# Side-chain swaps in a minibinder against a bacterial response regulator domain

The target is a bacterial protein containing a response regulatory domain, and the sequence shown may be just one domain of it.

Target sequence: MKTILVFDRYPNMLKAFDRFLSQEKYRVLTTNTLEEAFGIINVVRVDLMIMDTGKNSEELILKTEKIIREKNLTLPILLTATYNDTLTEKAARELGAAYIILKPFDPKDMKRVIRELIKKNNLN

Starting minibinder, 66 residues: MTEENLKLVKAYYLKNGPEQVSIDDDDDVEELRELYFGDLSDDEIRDLMFYVVFRVVGAILYKKYQ

Co-folded model of the target and the binder:
């Protein structure tokens, strides 16, 4: 069973992801703080992280990249964003994010992307 | 899942406050059943709700707090 960690600052998004991904037979962990997210990553094997880029996307992305690098994690990251400006795109490349999905999105598209990212990670 | 049903759930979120409505709130599920979806199961109503969160409500929340 694959584990997905979801970081989003809005409880309604976390609840939606929890229901949606549990229906797809994933173990779902949700958090609204990066500190908790990284605490989870230290003790639970996570197969995919879905991360809201939010208001301060560049700072968030760089902080995440630093921790992933320091802990030698091989964790695919799926970013969700309201817009994909130049700063967000640059920071996502520096993080090595596997994919960016724009909000609003269709759950069917999210499902397909998640399956592809988890499949790709399993081959490694 | 129909676009008509999604429009009804969207209207419910907007009327009651997108931050106040919750998939986990049994009162919201029962009110949606009472108003619009008398023949749907709890799971079917909650599926409409998360679909609306991803397609509509999430974007509204982000604009409100940008």

The site on the target combines a helical face, running from Asn12 to Gln23, with loop residue Tyr10 and the segment from Lys103 to Pro107. The binder meets it with its third helix and with residues in two loop regions. All structures here are computed rather than measured, so every effect on binding is a prediction. Each trial makes one swap in the parent sequence, meaning the best design up to that point.

## The polar edge and the hydrophobic patch

Trial 1 makes S22D at a binder loop serine that hydrogen-bonds to target Lys15. By the model, the variant is about as likely to bind as the parent sequence, which is retained. Asp22 forms a salt bridge with that lysine while binder Asp24 loses touch with it, so the gain and losses may cancel.

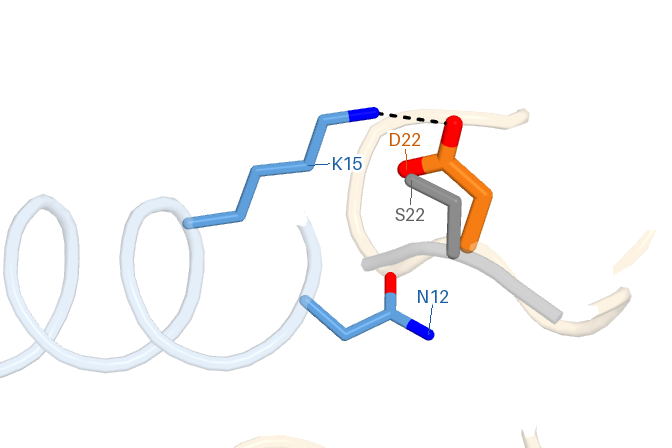
S22D is shown beside target Asn12 and Lys15, with the old side chain gray, the new one orange and target residues blue. Dashes in these pictures mark polar contacts in a single prediction; the discussion ignores those that don't recur across predictions.

In trial 2, R55L replaces an arginine in the binder's third helix that rests against target Pro107. The model finds binding far less likely, and the swap is dropped. No reliable bound arrangement emerges, so there are no new contacts to explain the loss.

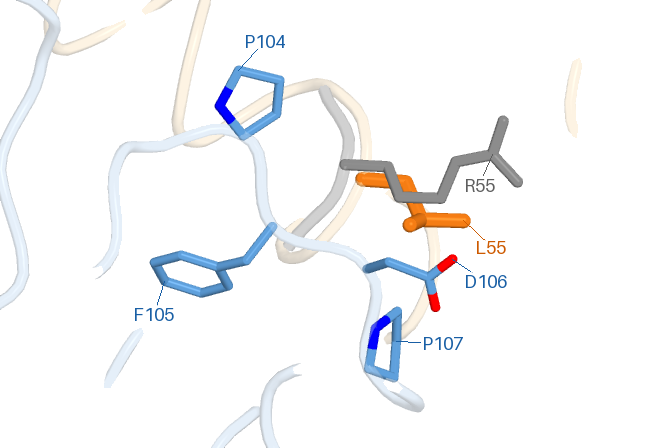
R55L is shown with target Pro104, Phe105, Asp106 and Pro107.

Binder Tyr51, one helical turn earlier, also lies against target Pro107, and trial 3 changes it with Y51G. This variant is far less likely to bind, by the model, and is discarded. Its position on the target is uncertain. Glycine removes the ring's packing surface and may also destabilize the helix.

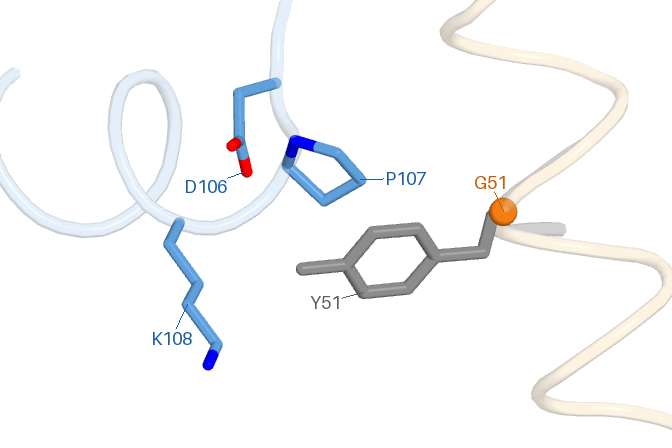
Y51G is shown with target Asp106, Pro107 and Lys108.

Trial 4 tests F54M in the same helix. Binder Phe54 sits in a pocket formed by target Met13, Ala16, Phe17, Phe20, Phe105 and Pro107, and its backbone hydrogen-bonds to that of Phe105. Binding becomes far less likely in the model, so phenylalanine stays. The complex cannot be placed with confidence, but a flexible methionine plausibly fills this pocket less well than a flat ring.

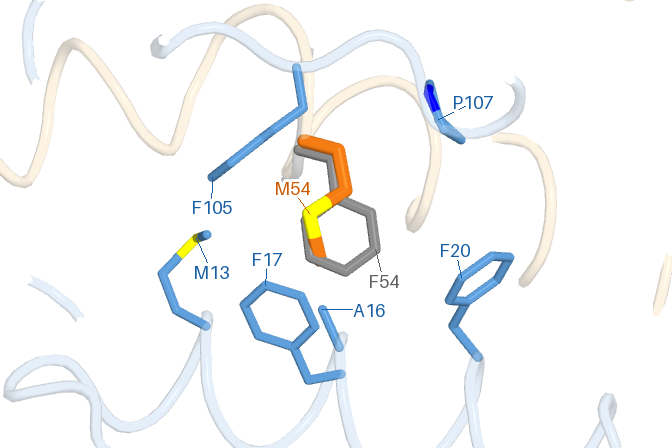
F54M is shown among target Met13, Ala16, Phe17, Phe20, Phe105 and Pro107.

Trial 5, R46N, alters a third-helix arginine that lies against target Arg19, bringing like charges together. The predicted likelihood of binding is essentially unchanged, and the swap is not kept. Asn46 hydrogen-bonds to target Gln23, and nearby contacts rearrange: binder Asp24 gains a salt bridge to target Lys15, for example, while binder Pro18, Ser22 and Asp43 lose hydrogen bonds. Those losses may offset any relief of repulsion.

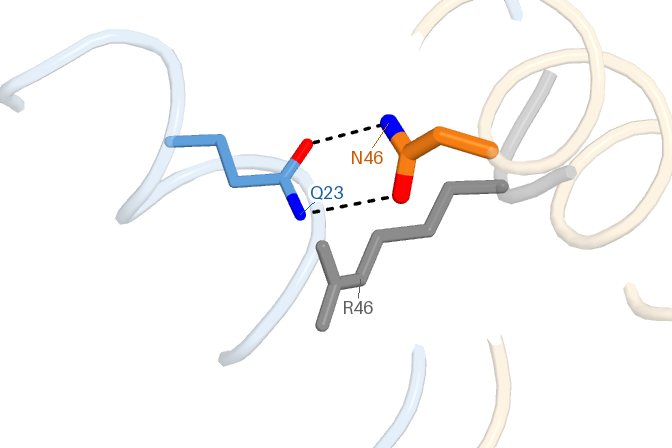
R46N is shown with target Gln23, the old binder overlaid on the new pose.

In trial 6, F54Y adds a hydroxyl to the binder ring lodged among target Phe17, Phe20 and Phe105. The model rates this variant far less likely to bind, and it is set aside. It yields no dependable complex. One possible reason is that the nonpolar pocket offers the hydroxyl neither room nor a hydrogen-bond partner.

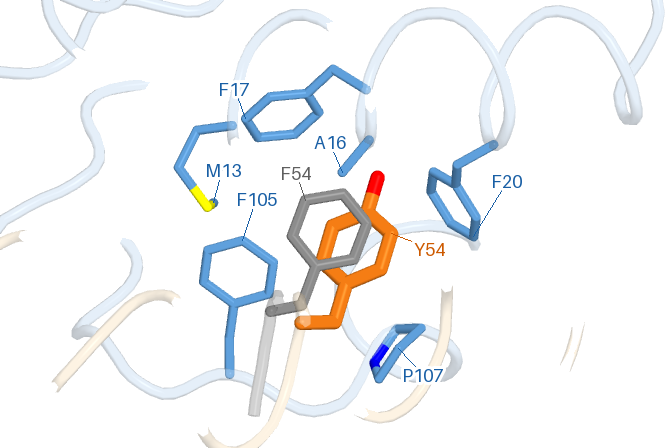
F54Y is shown among target Met13, Ala16, Phe17, Phe20, Phe105 and Pro107.

Trial 7 makes I23V, shortening a binder loop side chain that touches target Ala16. Binding is less likely, by the model, and isoleucine remains. Val23 still reaches target Ala16 and also touches Arg19, so the contacts do not account for the decline.

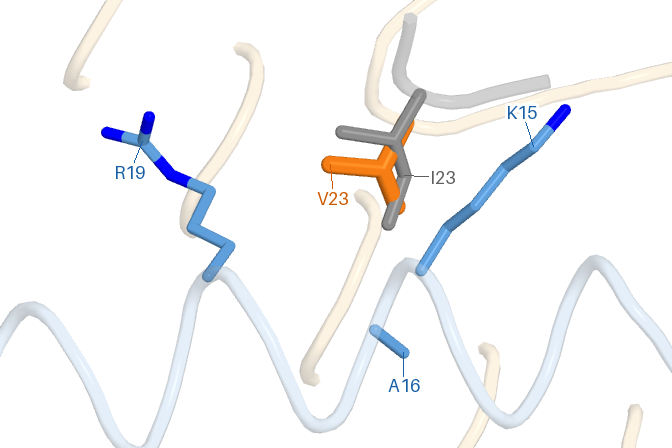
I23V is shown with target Lys15, Ala16 and Arg19.

## Along the third helix and into the following loop

Trial 8 introduces G58S at a third-helix glycine that only grazes target Met13. By the model, this design is more likely to bind, and it becomes the parent sequence. Ser58 fits against target Met13 and Lys103, although binder Tyr62 loses its hydrogen bond to target Asp8. A small side chain probably fills a gap left by glycine, and it may steady the helix too.

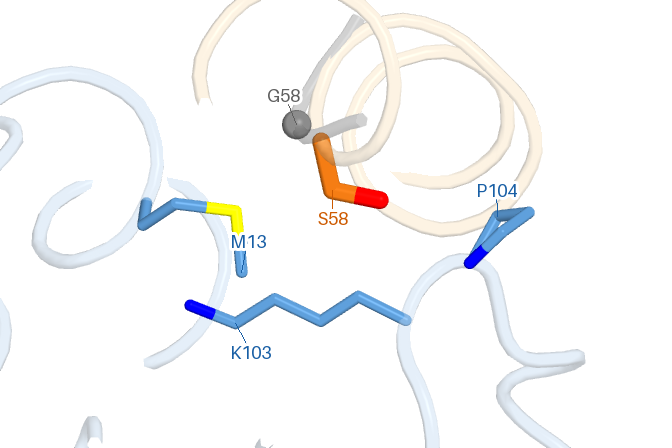
G58S is shown with target Met13, Lys103 and Pro104.

In trial 9, F50M replaces a ring on the binder helix that contacts target Ala16, Arg19, Phe20, Gln23 and Pro107. The model judges binding more likely, so Met50 joins Ser58 in the parent sequence. Methionine keeps the contacts with target Ala16, Arg19 and Phe20, and binder Phe54 now reaches target Met110. The slimmer, flexible side chain may let the helix settle more comfortably.

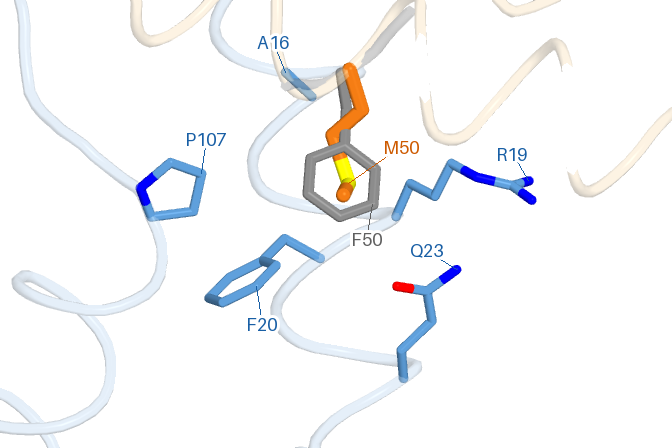
F50M is shown with target Ala16, Arg19, Phe20, Gln23 and Pro107.

Trial 10 makes L61N in the loop after the helix, where the binder's leucine leans on target Tyr10. The variant is more likely to bind, according to the model, and the swap is carried forward. Asn61 has no persistent contact with the target, and binder Phe54 no longer reaches target Met110, so the contacts do not explain the gain. Asparagine may better suit the loop's shape or its exposure to water.

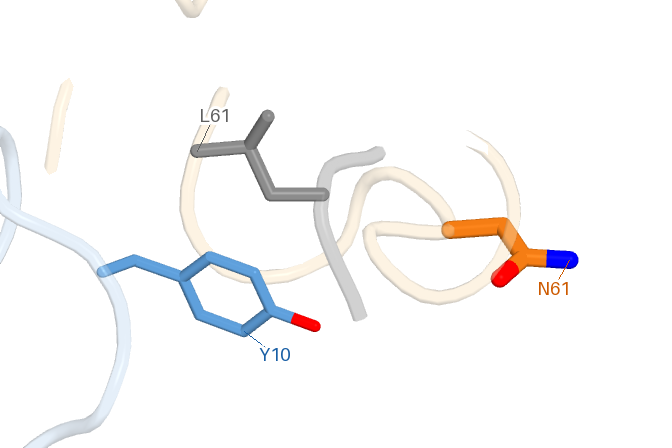
L61N is shown with target Tyr10.

## The pocket and its rim

Trial 11, F54W, puts a larger ring at the binder position enclosed by target Met13, Ala16, Phe17, Phe20, Phe105 and Pro107. Modeled binding is far less likely than for the parent sequence, which stands. Trp54 keeps the backbone hydrogen bond and reaches target Met110, but loses Met13 and Ala16. Binder Ser58 and Ala59 also part from target Met13 and Pro104, respectively, though binder Gln66 picks up target Lys55. The bulky ring appears to shift the helix out of its seat.

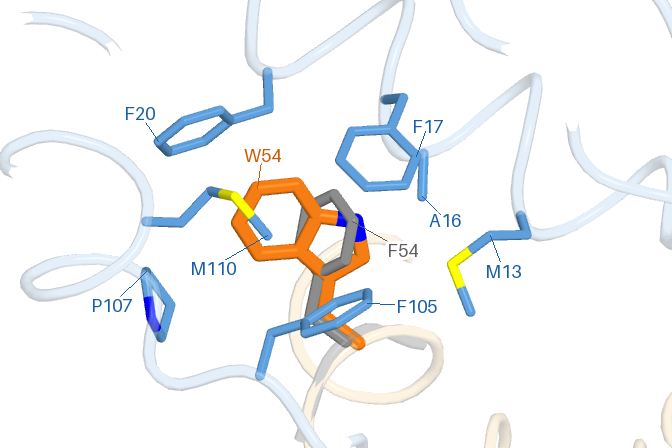
F54W is shown among target Met13, Ala16, Phe17, Phe20, Phe105, Pro107 and Met110.

Binder Ser58 touches target Met13 and Lys103, and trial 12 changes it with S58P. The result is less likely to bind, by the model, and serine is kept. Pro58 retains target Lys103 but trades Met13 for Pro104. Proline lacks a backbone amide hydrogen and may distort this part of the helix.

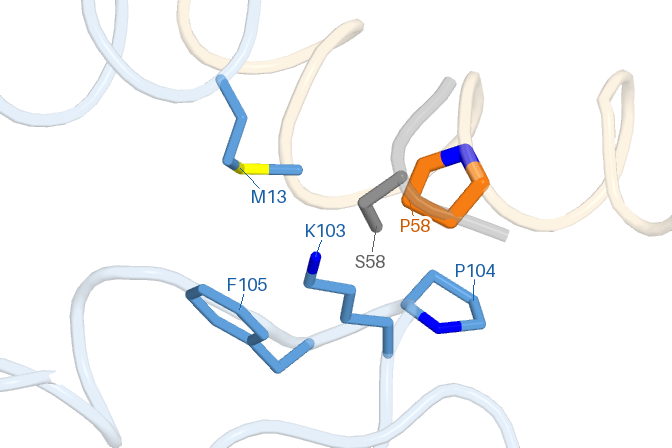
S58P is shown with target Met13, Lys103, Pro104 and Phe105.

In trial 13, D47Q neutralizes a third-helix aspartate that forms a salt bridge with target Arg19 and a hydrogen bond with target Gln23. The model finds binding about equally likely, and the parent sequence is unchanged. Gln47 hydrogen-bonds to both partners, while binder Arg46 loses its contact with target Arg19. Preserved hydrogen bonding and reduced repulsion may make up for the missing salt bridge.

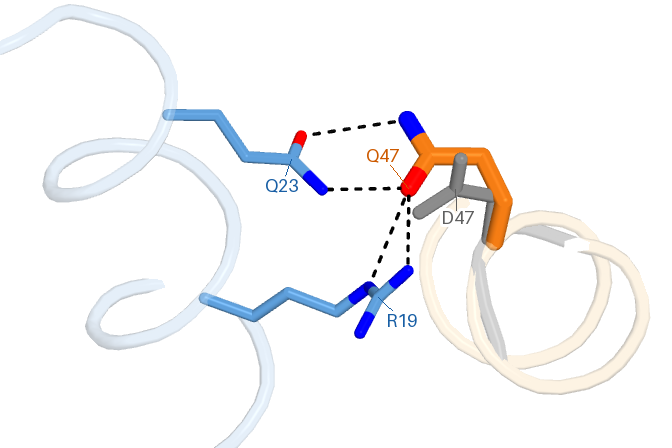
D47Q is shown with target Arg19 and Gln23.

Trial 14 tests S58L, placing a larger, nonpolar side chain where the binder's serine meets target Met13 and Lys103. By the model, binding is far less likely, and the swap is rejected. Leu58 makes no lasting target contact, and binder Val57 replaces Ala59 against target Pro104. This suggests that the gap is too small for leucine and the helix moves in response.

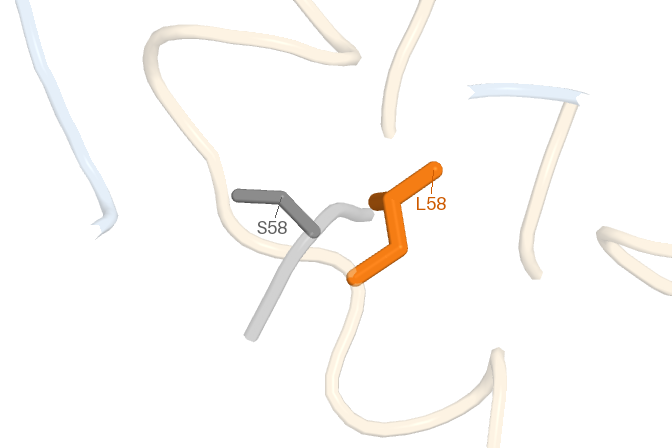
S58L is shown with the old binder overlaid on the new pose and no target residue near enough to draw.

Trial 15 makes F54L, exchanging the binder ring in the target's hydrophobic pocket for a branched aliphatic group. The model considers this design far less likely to bind, so it is not kept. Leu54 touches target Ala16, Phe17, Phe20 and Pro107 but loses Met13 and Phe105, including the backbone hydrogen bond. Binder Ser58 also loses target Met13, while binder Pro18 gains a backbone hydrogen bond to target Tyr10. Hydrophobicity alone seems insufficient without phenylalanine's size and shape.

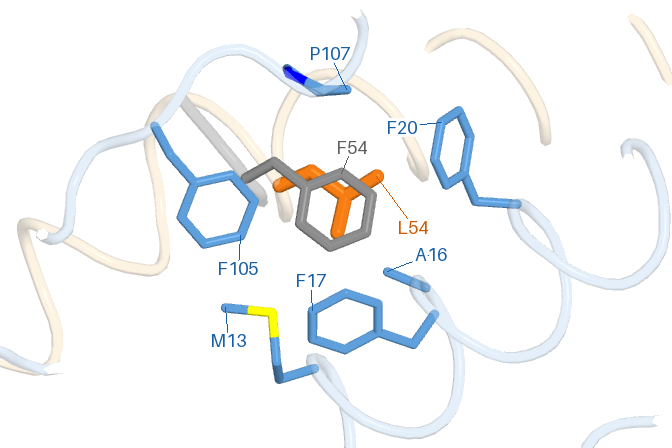
F54L is shown among target Met13, Ala16, Phe17, Phe20, Phe105 and Pro107.

In trial 16, M50F restores the starting residue where the binder's methionine lies on target Ala16, Arg19 and Phe20. The reversal is far less likely to bind, by the model, and Met50 stays. No trustworthy complex is obtained, even though earlier designs with Phe50 had defined interfaces. This variant differs from the trial 8 design only by L61N, so the ring's cost may depend on the binder residue at position 61.

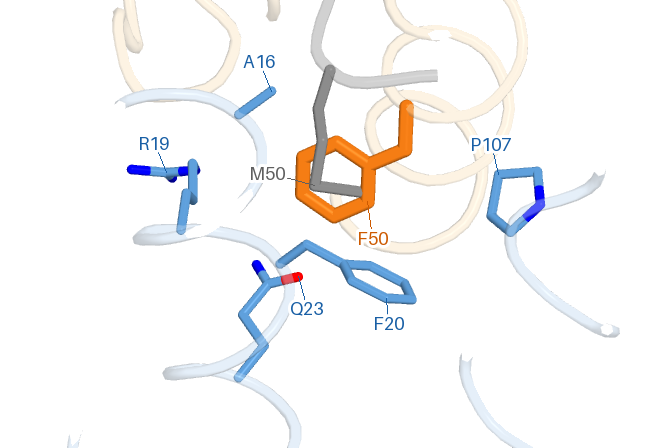
M50F is shown with target Ala16, Arg19, Phe20, Gln23 and Pro107.

Trial 17 applies R55L to the current parent sequence, in which binder Arg55 still contacts target Pro107. The variant is about as likely to bind in the model, and arginine is retained. Leu55 rests against target Asp106, binder Phe54 reaches target Met110, and binder Tyr65 loses target Tyr10. The contrast with trial 2 suggests that the intervening swaps together make the interface more tolerant here, though none can be singled out.

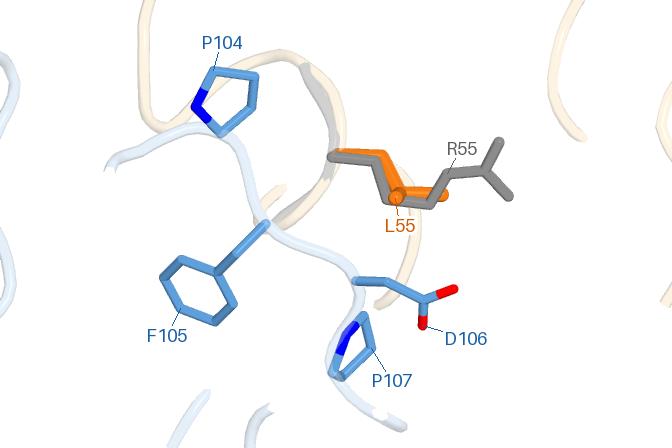
R55L is shown with target Pro104, Phe105, Asp106 and Pro107.

## The whole interface

The best design is that of trial 10, carrying F50M/G58S/L61N. By the model, it is far more likely to bind than the starting design, and its interface is predicted with confidence.

Final sequence: MTEENLKLVKAYYLKNGPEQVSIDDDDDVEELRELYFGDLSDDEIRDLMMYVVFRVVSAINYKKYQ

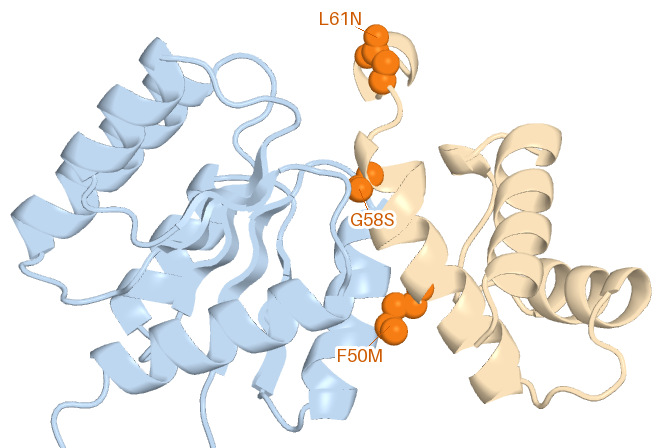
The final complex is shown with the target pale blue, the binder pale orange and side chains that differ from the start as orange spheres.

The predictions favor a binder helix anchored by Phe54 in the target's hydrophobic pocket, with a backbone hydrogen bond to target Phe105. Methionine, leucine, tyrosine and tryptophan are all strongly disfavored there. On either side of this anchor, the model prefers flexible methionine to phenylalanine at binder position 50, and small serine to glycine, proline or especially leucine at position 58. In the following loop, it prefers polar asparagine to leucine at position 61, despite the lack of a stable target contact.

The predictions also favor keeping binder Tyr51 against target Pro107 and binder Ile23 against target Ala16, rather than trimming them to glycine and valine. Binder Arg55 is the safer choice at its position, since leucine is tolerated only in the improved background. At the polar edge facing target Lys15, Arg19 and Gln23, binder positions 22, 46 and 47 accept the charged and neutral hydrogen-bonding side chains tried with little predicted difference.